Recognition of a DUF1236 domain by a nanobody

A surface made largely of loops presents a binder with a mixed chemical problem. Exposed backbone and charged groups must find new partners when they give up water, while the nonpolar side chains among them must be matched in shape. The site considered here, on a DUF1236 domain-containing protein from Pseudorhodoplanes, was of this kind. All structures and outcomes were computed, so they reflect predicted interface quality and rest on no experiment.

Target sequence: MILGLPVHAQTTAVSPTGPGLGLTQDHKRTIYREIGSQQPQRVPDGTAMEIGKEIPDSIMLNEMPISVKDQIGLLRDFKSAKLPDEKILIVDPAKRQVVDIVTKDEGTR

Starting nanobody: QLQLVESGGGLVQAGGSMRLSCAASRNVFILQDGWHRQAPGKQRELVAKIFVGIPTYADSVKGRFTISRDNTKNTVYLQMNSLKVEDTAVYYCAADLWGSTLTYWGQGTQVTVSS

Predicted structure:
């Protein structure tokens, strides 16, 4: 990349102070607004989803909505999964690993 | 194509400290990066990695080694304290990019801990 190009999305999104992608409050509001009304998926009882965990094959990954990708360019390469407890998983589809989680409380502040 | 450039290895006395660096040749999104090592006659093993801000360490180095990352330089560091002879190995940095199952490896740097 380079160079002063607008591809600036290539700065690493790795949070310097905590786990996840370093999403801002505005990012979380956008994500919840655009994804929060999707039908939640069924998950096996006792399934714990944490950042870093591999997501079970039974959970379908949805494309990130175009409105989300347009407003939050760093999410273009990730997919989402809505869970029953109002959690939205952000997942790296190549490794099926959870890279961040947005909760209802975070997305509605 | 991503290239990883390691530096900082060499000879050190047991009980000493050493810091390894690994810089990515381009500014890319790195999903996780870190360090593996391979001692003579052994298989390569994970030493430490950072996955989206979450560090993970091998049990043999917990409390002695610290991994950190400078996002402005796209560089990952391994601070190795209280070094032991059994830490002697070639240390390789490795990185996984967003959306890829491919792992990129550095050339390796020798760390030798003398008693």
């Amino acid at each position: 990349m380079i160079l002063g190009l607008p591809v600036h999305a290539q700065t690493t999104a790795v949070s310097p102070t905590g786990p996840g992608l370093g999403l801002t409050q505005d990012h979380k509001r956008t994500i919840y607004r655009e994804i929060g009304s999707q039908q939640p998926q069924r998950v096996p009882d006792g399934t714990a989803m944490e950042i870093g965990k591999e997501i079970p094959d039974s959970i379908m990954l949805n494309e990130m909505p175009i409105s989300v990708k347009d407003q939050i360019g760093l999410l273009r390469d990730f997919k989402s999964a809505k869970l029953p407890d109002e959690k939205i998983l952000i997942v790296d589809p190549a490794k099926r690993q959870v890279v961040d989680i947005v909760t209802k409380d975070e997305g509605t502040r | 194509q991503l290239q990883l450039v390691e530096s900082g290895g060499g000879l050190v006395q047991a009980g000493g400290s050493m810091r390894l660096s690994c810089a990515a040749s381009r500014n890319v999104f790195i999903l996780q990066d870190g360090w593996h090592r391979q001692a003579p006659g052994k298989q390569r093993e994970l030493v430490a990695k950072i996955f989206v801000g979450i560090p993970t360490y091998a049990d043999s180095v917990k409390g002695r080694f610290t991994i950190s990352r400078d996002n402005t330089k796209n560089t990952v560091y391994l601070q190795m304290n209280s070094l032991k002879v059994e830490d002697t190995a070639v240390y390789y940095c490795a990185a996984d990019l967003w959306g890829s199952t491919l792992t990129y490896w550095g050339q390796g740097t020798q760390v030798t801990v003398s008693s």

Residues are numbered sequentially along each chain, not by an antibody scheme. Each variant was made from, and compared with, the working design, meaning the best one up to that point.

The first substitution, F29L in the binder's CDR1 loop, lowered predicted binding. F29 had rested against target Q10, whereas the leucine variant could not be placed reliably on the target. In this arrangement, the flat ring may have covered the glutamine better than a smaller, branched side chain could.

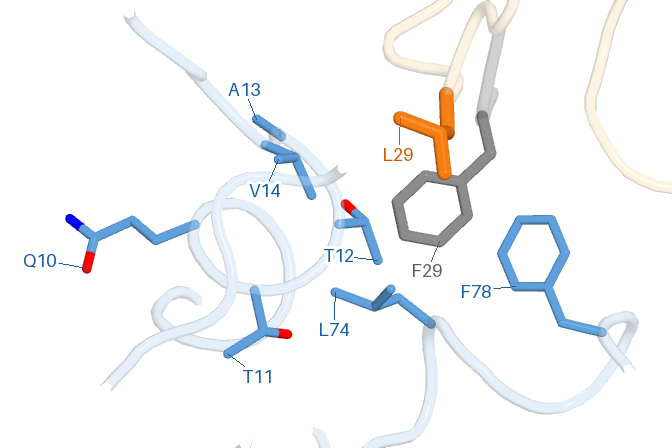
F29L near target Q10, L74 and F78, with the old side chain gray, the new one orange and target residues blue. Here and below, any dashes link polar atoms that lie close in one sampled model; the discussion ignores those that don't recur across predictions.

With L31V in CDR1 and I54L in CDR2, the modelled interaction was disfavoured. Binder L31 had lain against target D92 and K95, and binder I54 against target P19 and I51. No dependable binding geometry remained. Both substitutions preserved nonpolar character, which suggests that reach or branching mattered at one position or both.

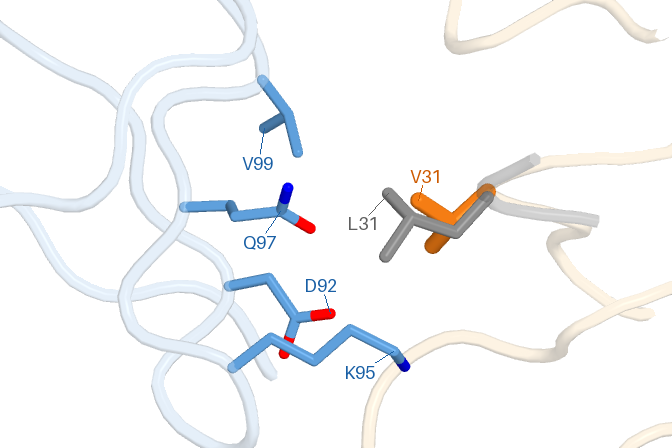
L31V beside target D92, K95, Q97 and V99.

The binder with F29N and F51K was a weaker predicted hit than the working design. It gave up the ring at target Q10 and the CDR2 ring that covered target G52, Q97 and V99, and its placement became uncertain. Polar replacements are costlier to remove from water, a plausible cause that could not be assigned to either alone.

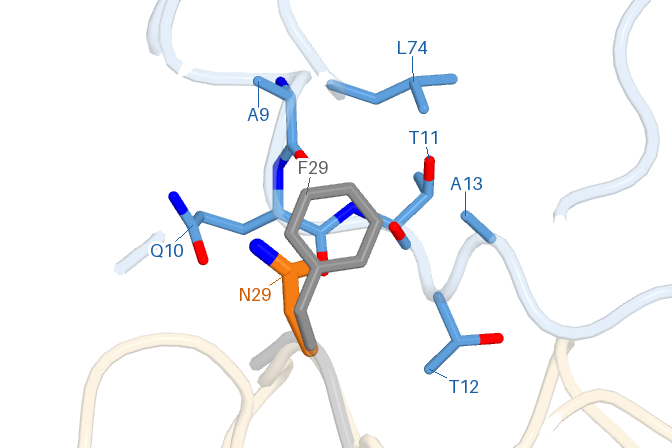
F29N laid onto the earlier design's pose, near target Q10, T11 and L74.

The variant carrying F29L and T56N was predicted to underperform the working design. Binder T56, in CDR2, had no steady partner, and the variant found no convincing fit. Since F29L had already been unfavourable alone, disturbance at target Q10 could account for the result without any effect of T56N.

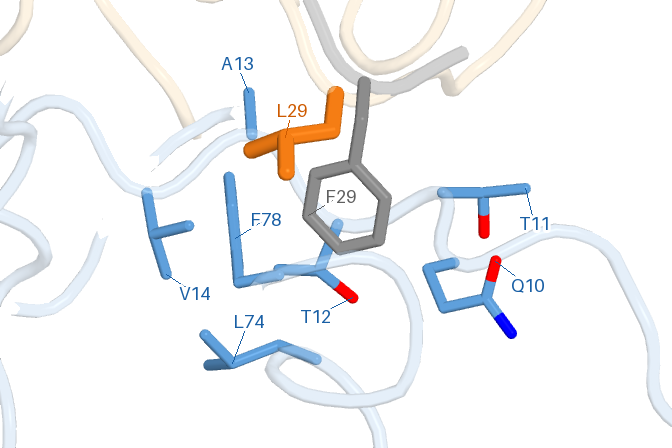
F29L with target Q10 through V14, L74 and F78.

After N27D, predicted affinity was roughly maintained. The binder shifted on the target, but neither asparagine nor aspartate at this CDR1 position made a lasting contact, so the added charge apparently had little to act on. The substitution was not kept.

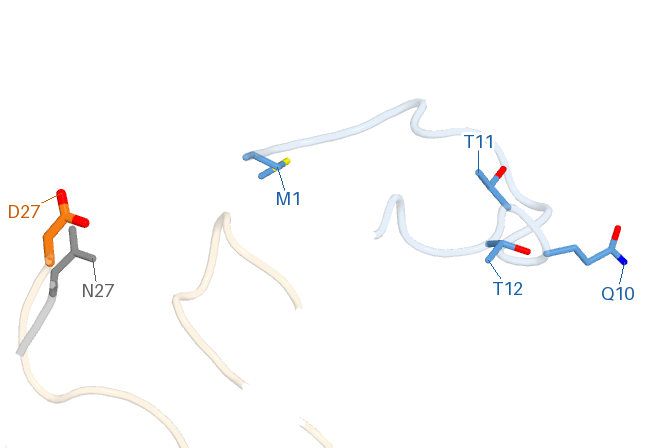
N27D near target M1, Q10, T11 and T12.

The computed verdict on G53F with T101W was reduced binding. Binder G53 in CDR2 had only grazed target G18 and P19, while T101 in CDR3 had leaned on target A94. With large aromatic groups at both positions the complex was poorly defined, perhaps because one or both lacked room.

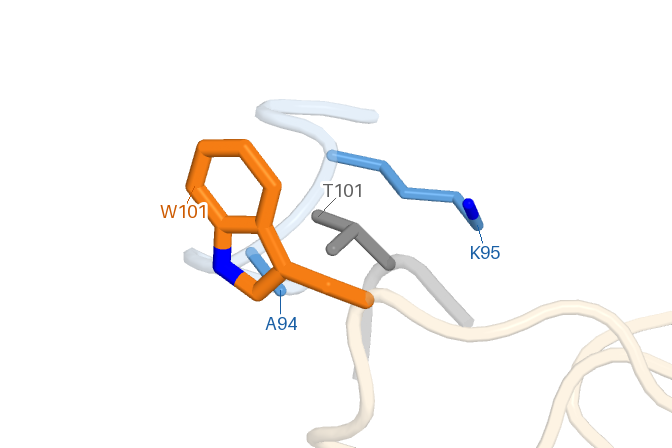
T101W laid onto the earlier design's pose, beside target A94 and K95.

On its own, G53Q lowered predicted binding. The light approach to target G18 and P19 gave way to an unsettled orientation. Glycine fits close to other chains and permits backbone angles that strain other residues, and either property could explain its value here.

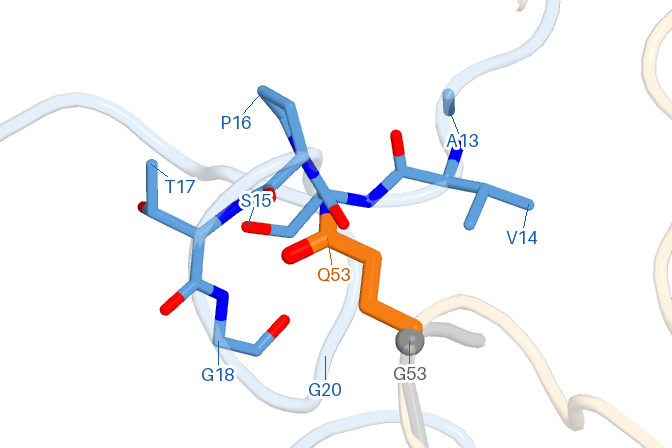
G53Q laid onto the earlier design's pose, near target P16, T17, G18 and G20.

Under I30L and F51W, interaction with the target was predicted to be disfavoured. Binder I30 had no regular contact, whereas F51 had covered target G52, Q97 and V99. The variant gave no trustworthy contacts for comparison. The larger indole may have fitted that patch poorly, although an effect of I30L on CDR1 could not be excluded.

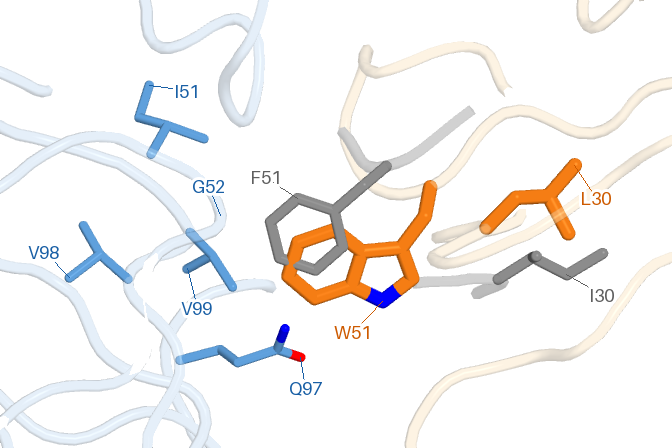
F51W and I30L, with target I51, G52, Q97 and V99.

A binder bearing G99R and S100Y in CDR3 made a weaker hit in the prediction. The backbone of binder G99 had formed a hydrogen bond to target D92, and S100 had brushed target A94 and K95. The variant had no clear bound arrangement. Although arginine might seem suited to a nearby aspartate, the combined bulk may have kept the loop from approaching.

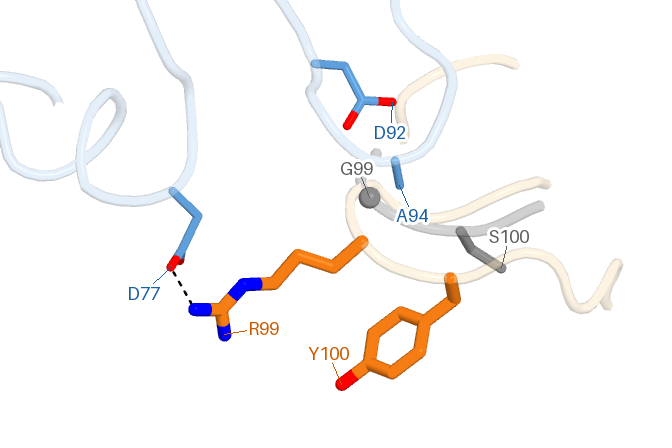
G99R and S100Y near target D77, D92 and A94.

Carrying V52T and D96T, the binder fell short of the working design in modelled binding. Its V52 had nestled against target G20 and V99, sharing a main-chain hydrogen bond with G20, and its D96 had formed a salt bridge with target K95. The pair put a hydroxyl at a nonpolar contact and removed a complementary charge. Either might explain why no secure fit emerged.

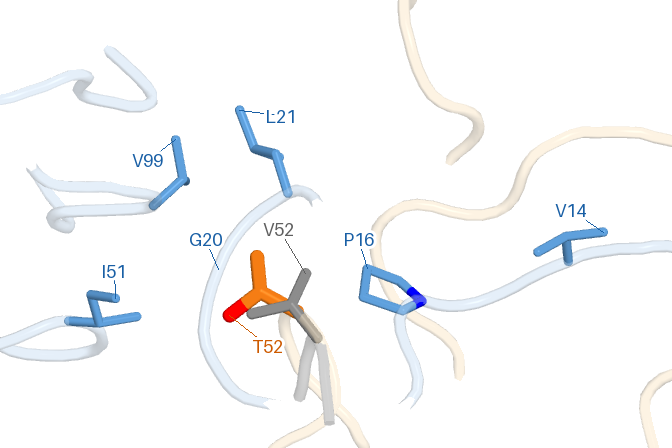
V52T among target G20, L21, I51 and V99.

With V52F alone, expected affinity worsened, and the binder's position became doubtful. Phenylalanine is nonpolar and has the same backbone groups as valine, so shape was the likely difficulty. A ring against target G20 and V99 could hold the main chains too far apart to hydrogen-bond.

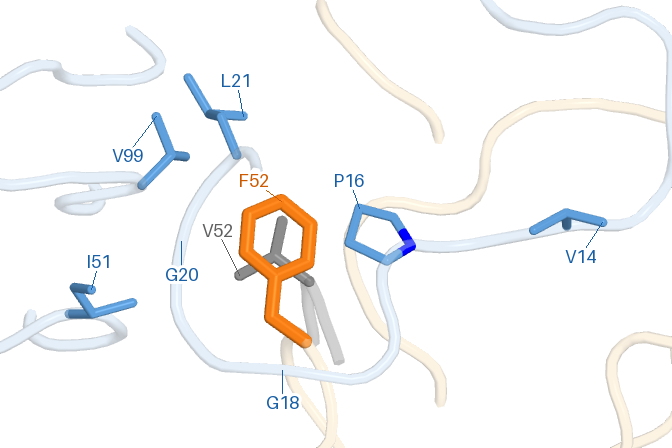
V52F among target G18, G20, L21 and V99.

For F51N with G53Q, the verdict was reduced predicted binding. The ring over target G52, Q97 and V99 was removed, the glycine near target G18 and P19 acquired a side chain, and no reliable complex resulted. G53Q had been unfavourable by itself, so this pair revealed little about asparagine at position 51.

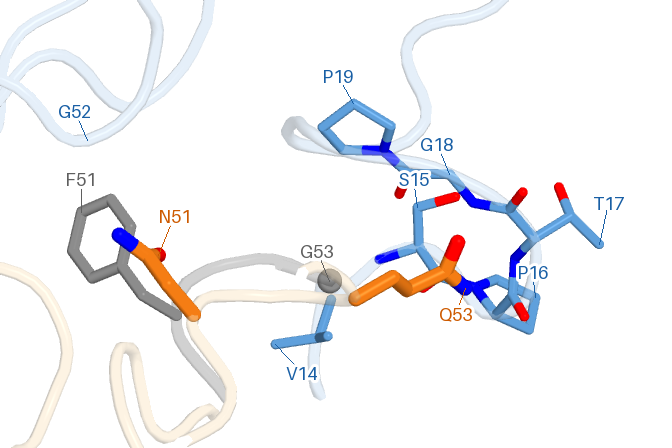
F51N and G53Q laid onto the earlier design's pose, near target G18, P19 and G52.

Together, V52L and G53I lowered computed binding. Both enlarged CDR2 where it had run alongside target G18 through G20, and the new contacts could not be established. Crowding near the main-chain hydrogen bond would agree with the earlier results at these positions.

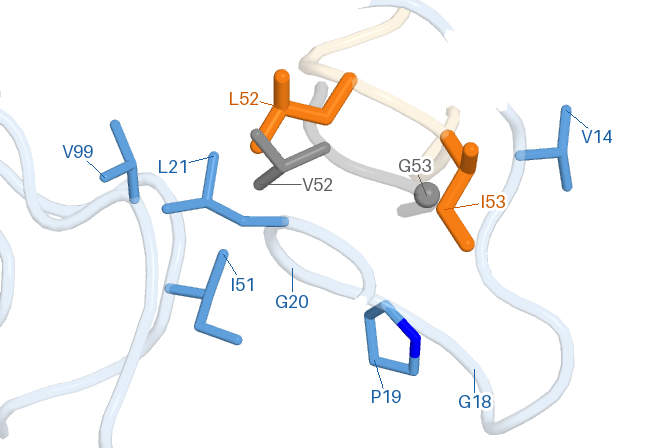
V52L and G53I beside target G18, P19, G20 and V99.

Under W98L and S100M, the modelled interaction was favoured, and this variant became the working design. Binder W98 had spanned target L21, L74 and F78. In a shifted pose, L98 met target D77 and F78, while binder I30 took up contact with L74. M100 only skimmed target A94, where serine had skimmed A94 and K95, and binder G99 lost its hydrogen bond to target D92. A smaller residue at 98 may have let the loops settle better, but the two substitutions were not tested separately.

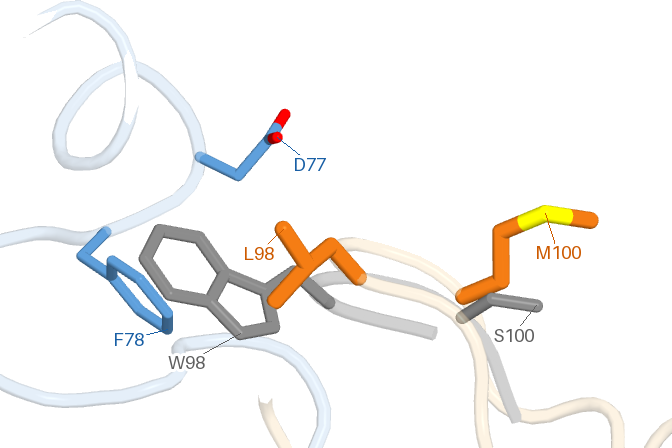
W98L and S100M near target D77 and F78, with the old binder laid onto the new pose.

The binder with I30L and G53K was a far weaker predicted hit than the new working design. Its I30 had been touching target L74, and G53 had lightly met target G18, P19 and G20. The variant could not be positioned with confidence. Loss of glycine again offered an explanation, though altered branching against L74 may have contributed.

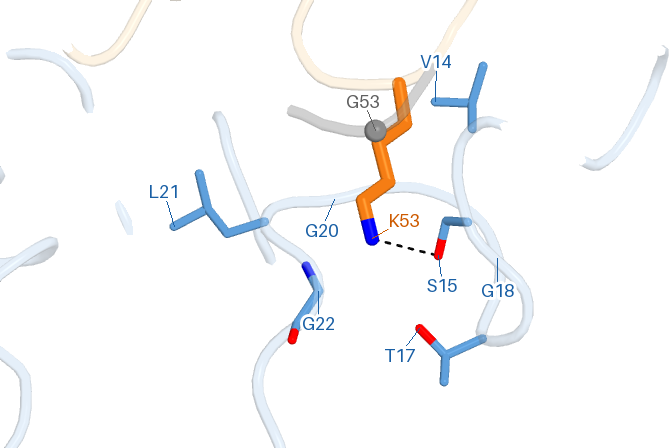
G53K near target T17, G18, G20 and L21.

The variant carrying F51H greatly underperformed the working design in predicted binding. F51 had sat against target G52 and Q97, and histidine left the binding geometry unresolved. A smaller, more polar ring seemed a poor substitute, consistent with the paired variants that had placed lysine, tryptophan or asparagine here.

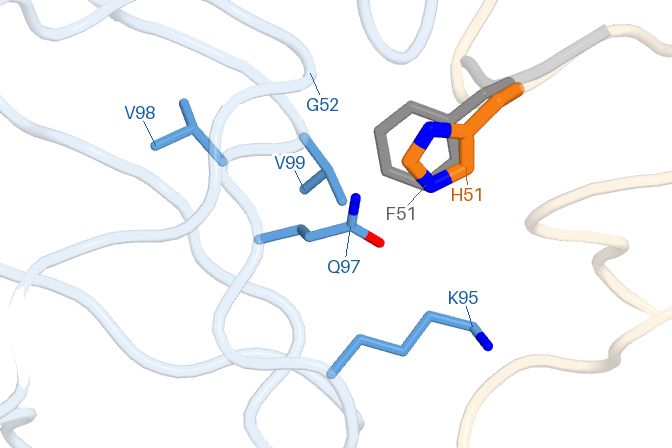
F51H laid onto the earlier design's pose, beside target G52, Q97 and V99.

After L98P and G99A, predicted affinity improved greatly, and both were kept. Binder P98 retained the contact with target F78 but not with D77. Where G99 had merely grazed D77, A99 pressed against target P93 and restored the backbone hydrogen bond to target D92. As the pose shifted, binder I30 moved from target L74 to F78, and binder I54 left target I51. Proline and alanine both restrict the backbone more than the residues they replaced, so the pair may have held CDR3 in a shape suited to the site.

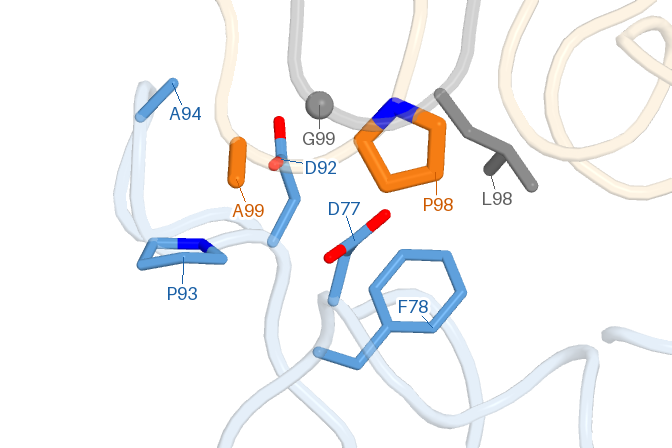
L98P and G99A with target D77, F78, D92 and P93.

The computed verdict on F29L in this background was improved binding, and it was carried forward. Binder F29 no longer had a steady partner, whereas L29 reached target F78. The pose moved again, with binder I30 releasing F78 and binder L31 gaining contacts with target F78, K95 and V99. The same substitution had been unfavourable in the starting design. The CDR3 changes had probably repositioned CDR1, leaving the phenylalanine idle and a nonpolar partner within reach of leucine.

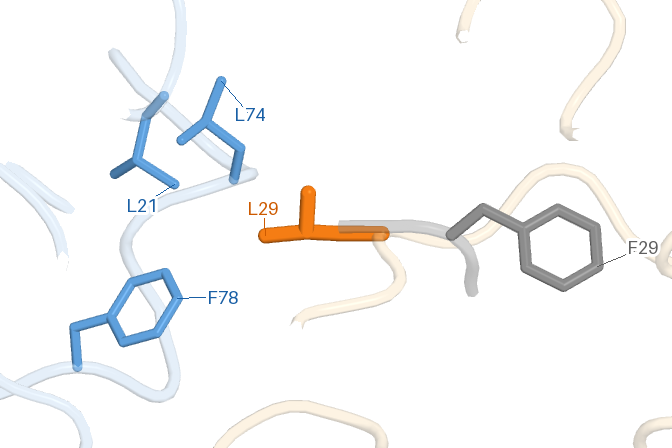
F29L near target L21, L74 and F78.

This variant was the best overall, with a confidently modelled interface and far better predicted binding than the start, from which it differed by F29L, W98P, G99A and S100M.

Final nanobody: QLQLVESGGGLVQAGGSMRLSCAASRNVLILQDGWHRQAPGKQRELVAKIFVGIPTYADSVKGRFTISRDNTKNTVYLQMNSLKVEDTAVYYCAADLPAMTLTYWGQGTQVTVSS

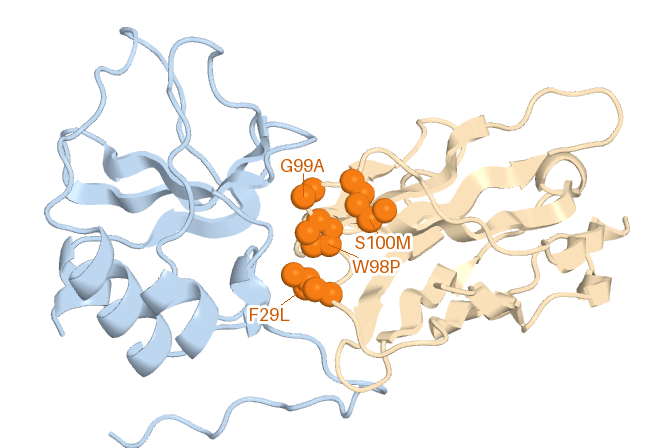
The whole final complex, with the target pale blue, the binder pale orange and side chains that differ from the start as orange spheres.

Against this target, the predictions favour compact nonpolar side chains gathered around target F78, supplied by binder L29, L31 and P98. Leucine at 29 was preferred only after CDR3 had changed. Beside this cluster, the favoured design paired binder D96 with target K95 in a salt bridge, and used a small residue, A99, to touch target D77 and P93 while its backbone bonded to D92. The separate value of M100 remained unknown.

In CDR2, the predictions favour phenylalanine at 51 over target G52, Q97 and V99, valine at 52 with its backbone bonded to target G20, and glycine at 53. Isoleucine at 54 completed that surface, lying against both target P19 and I51 again in the final model. They argue against added bulk at 52 or 53 and polar replacements at 51 and, on the weaker evidence of paired substitutions, against shortening L31, removing the charge at 96 or placing large side chains at 99 and 101.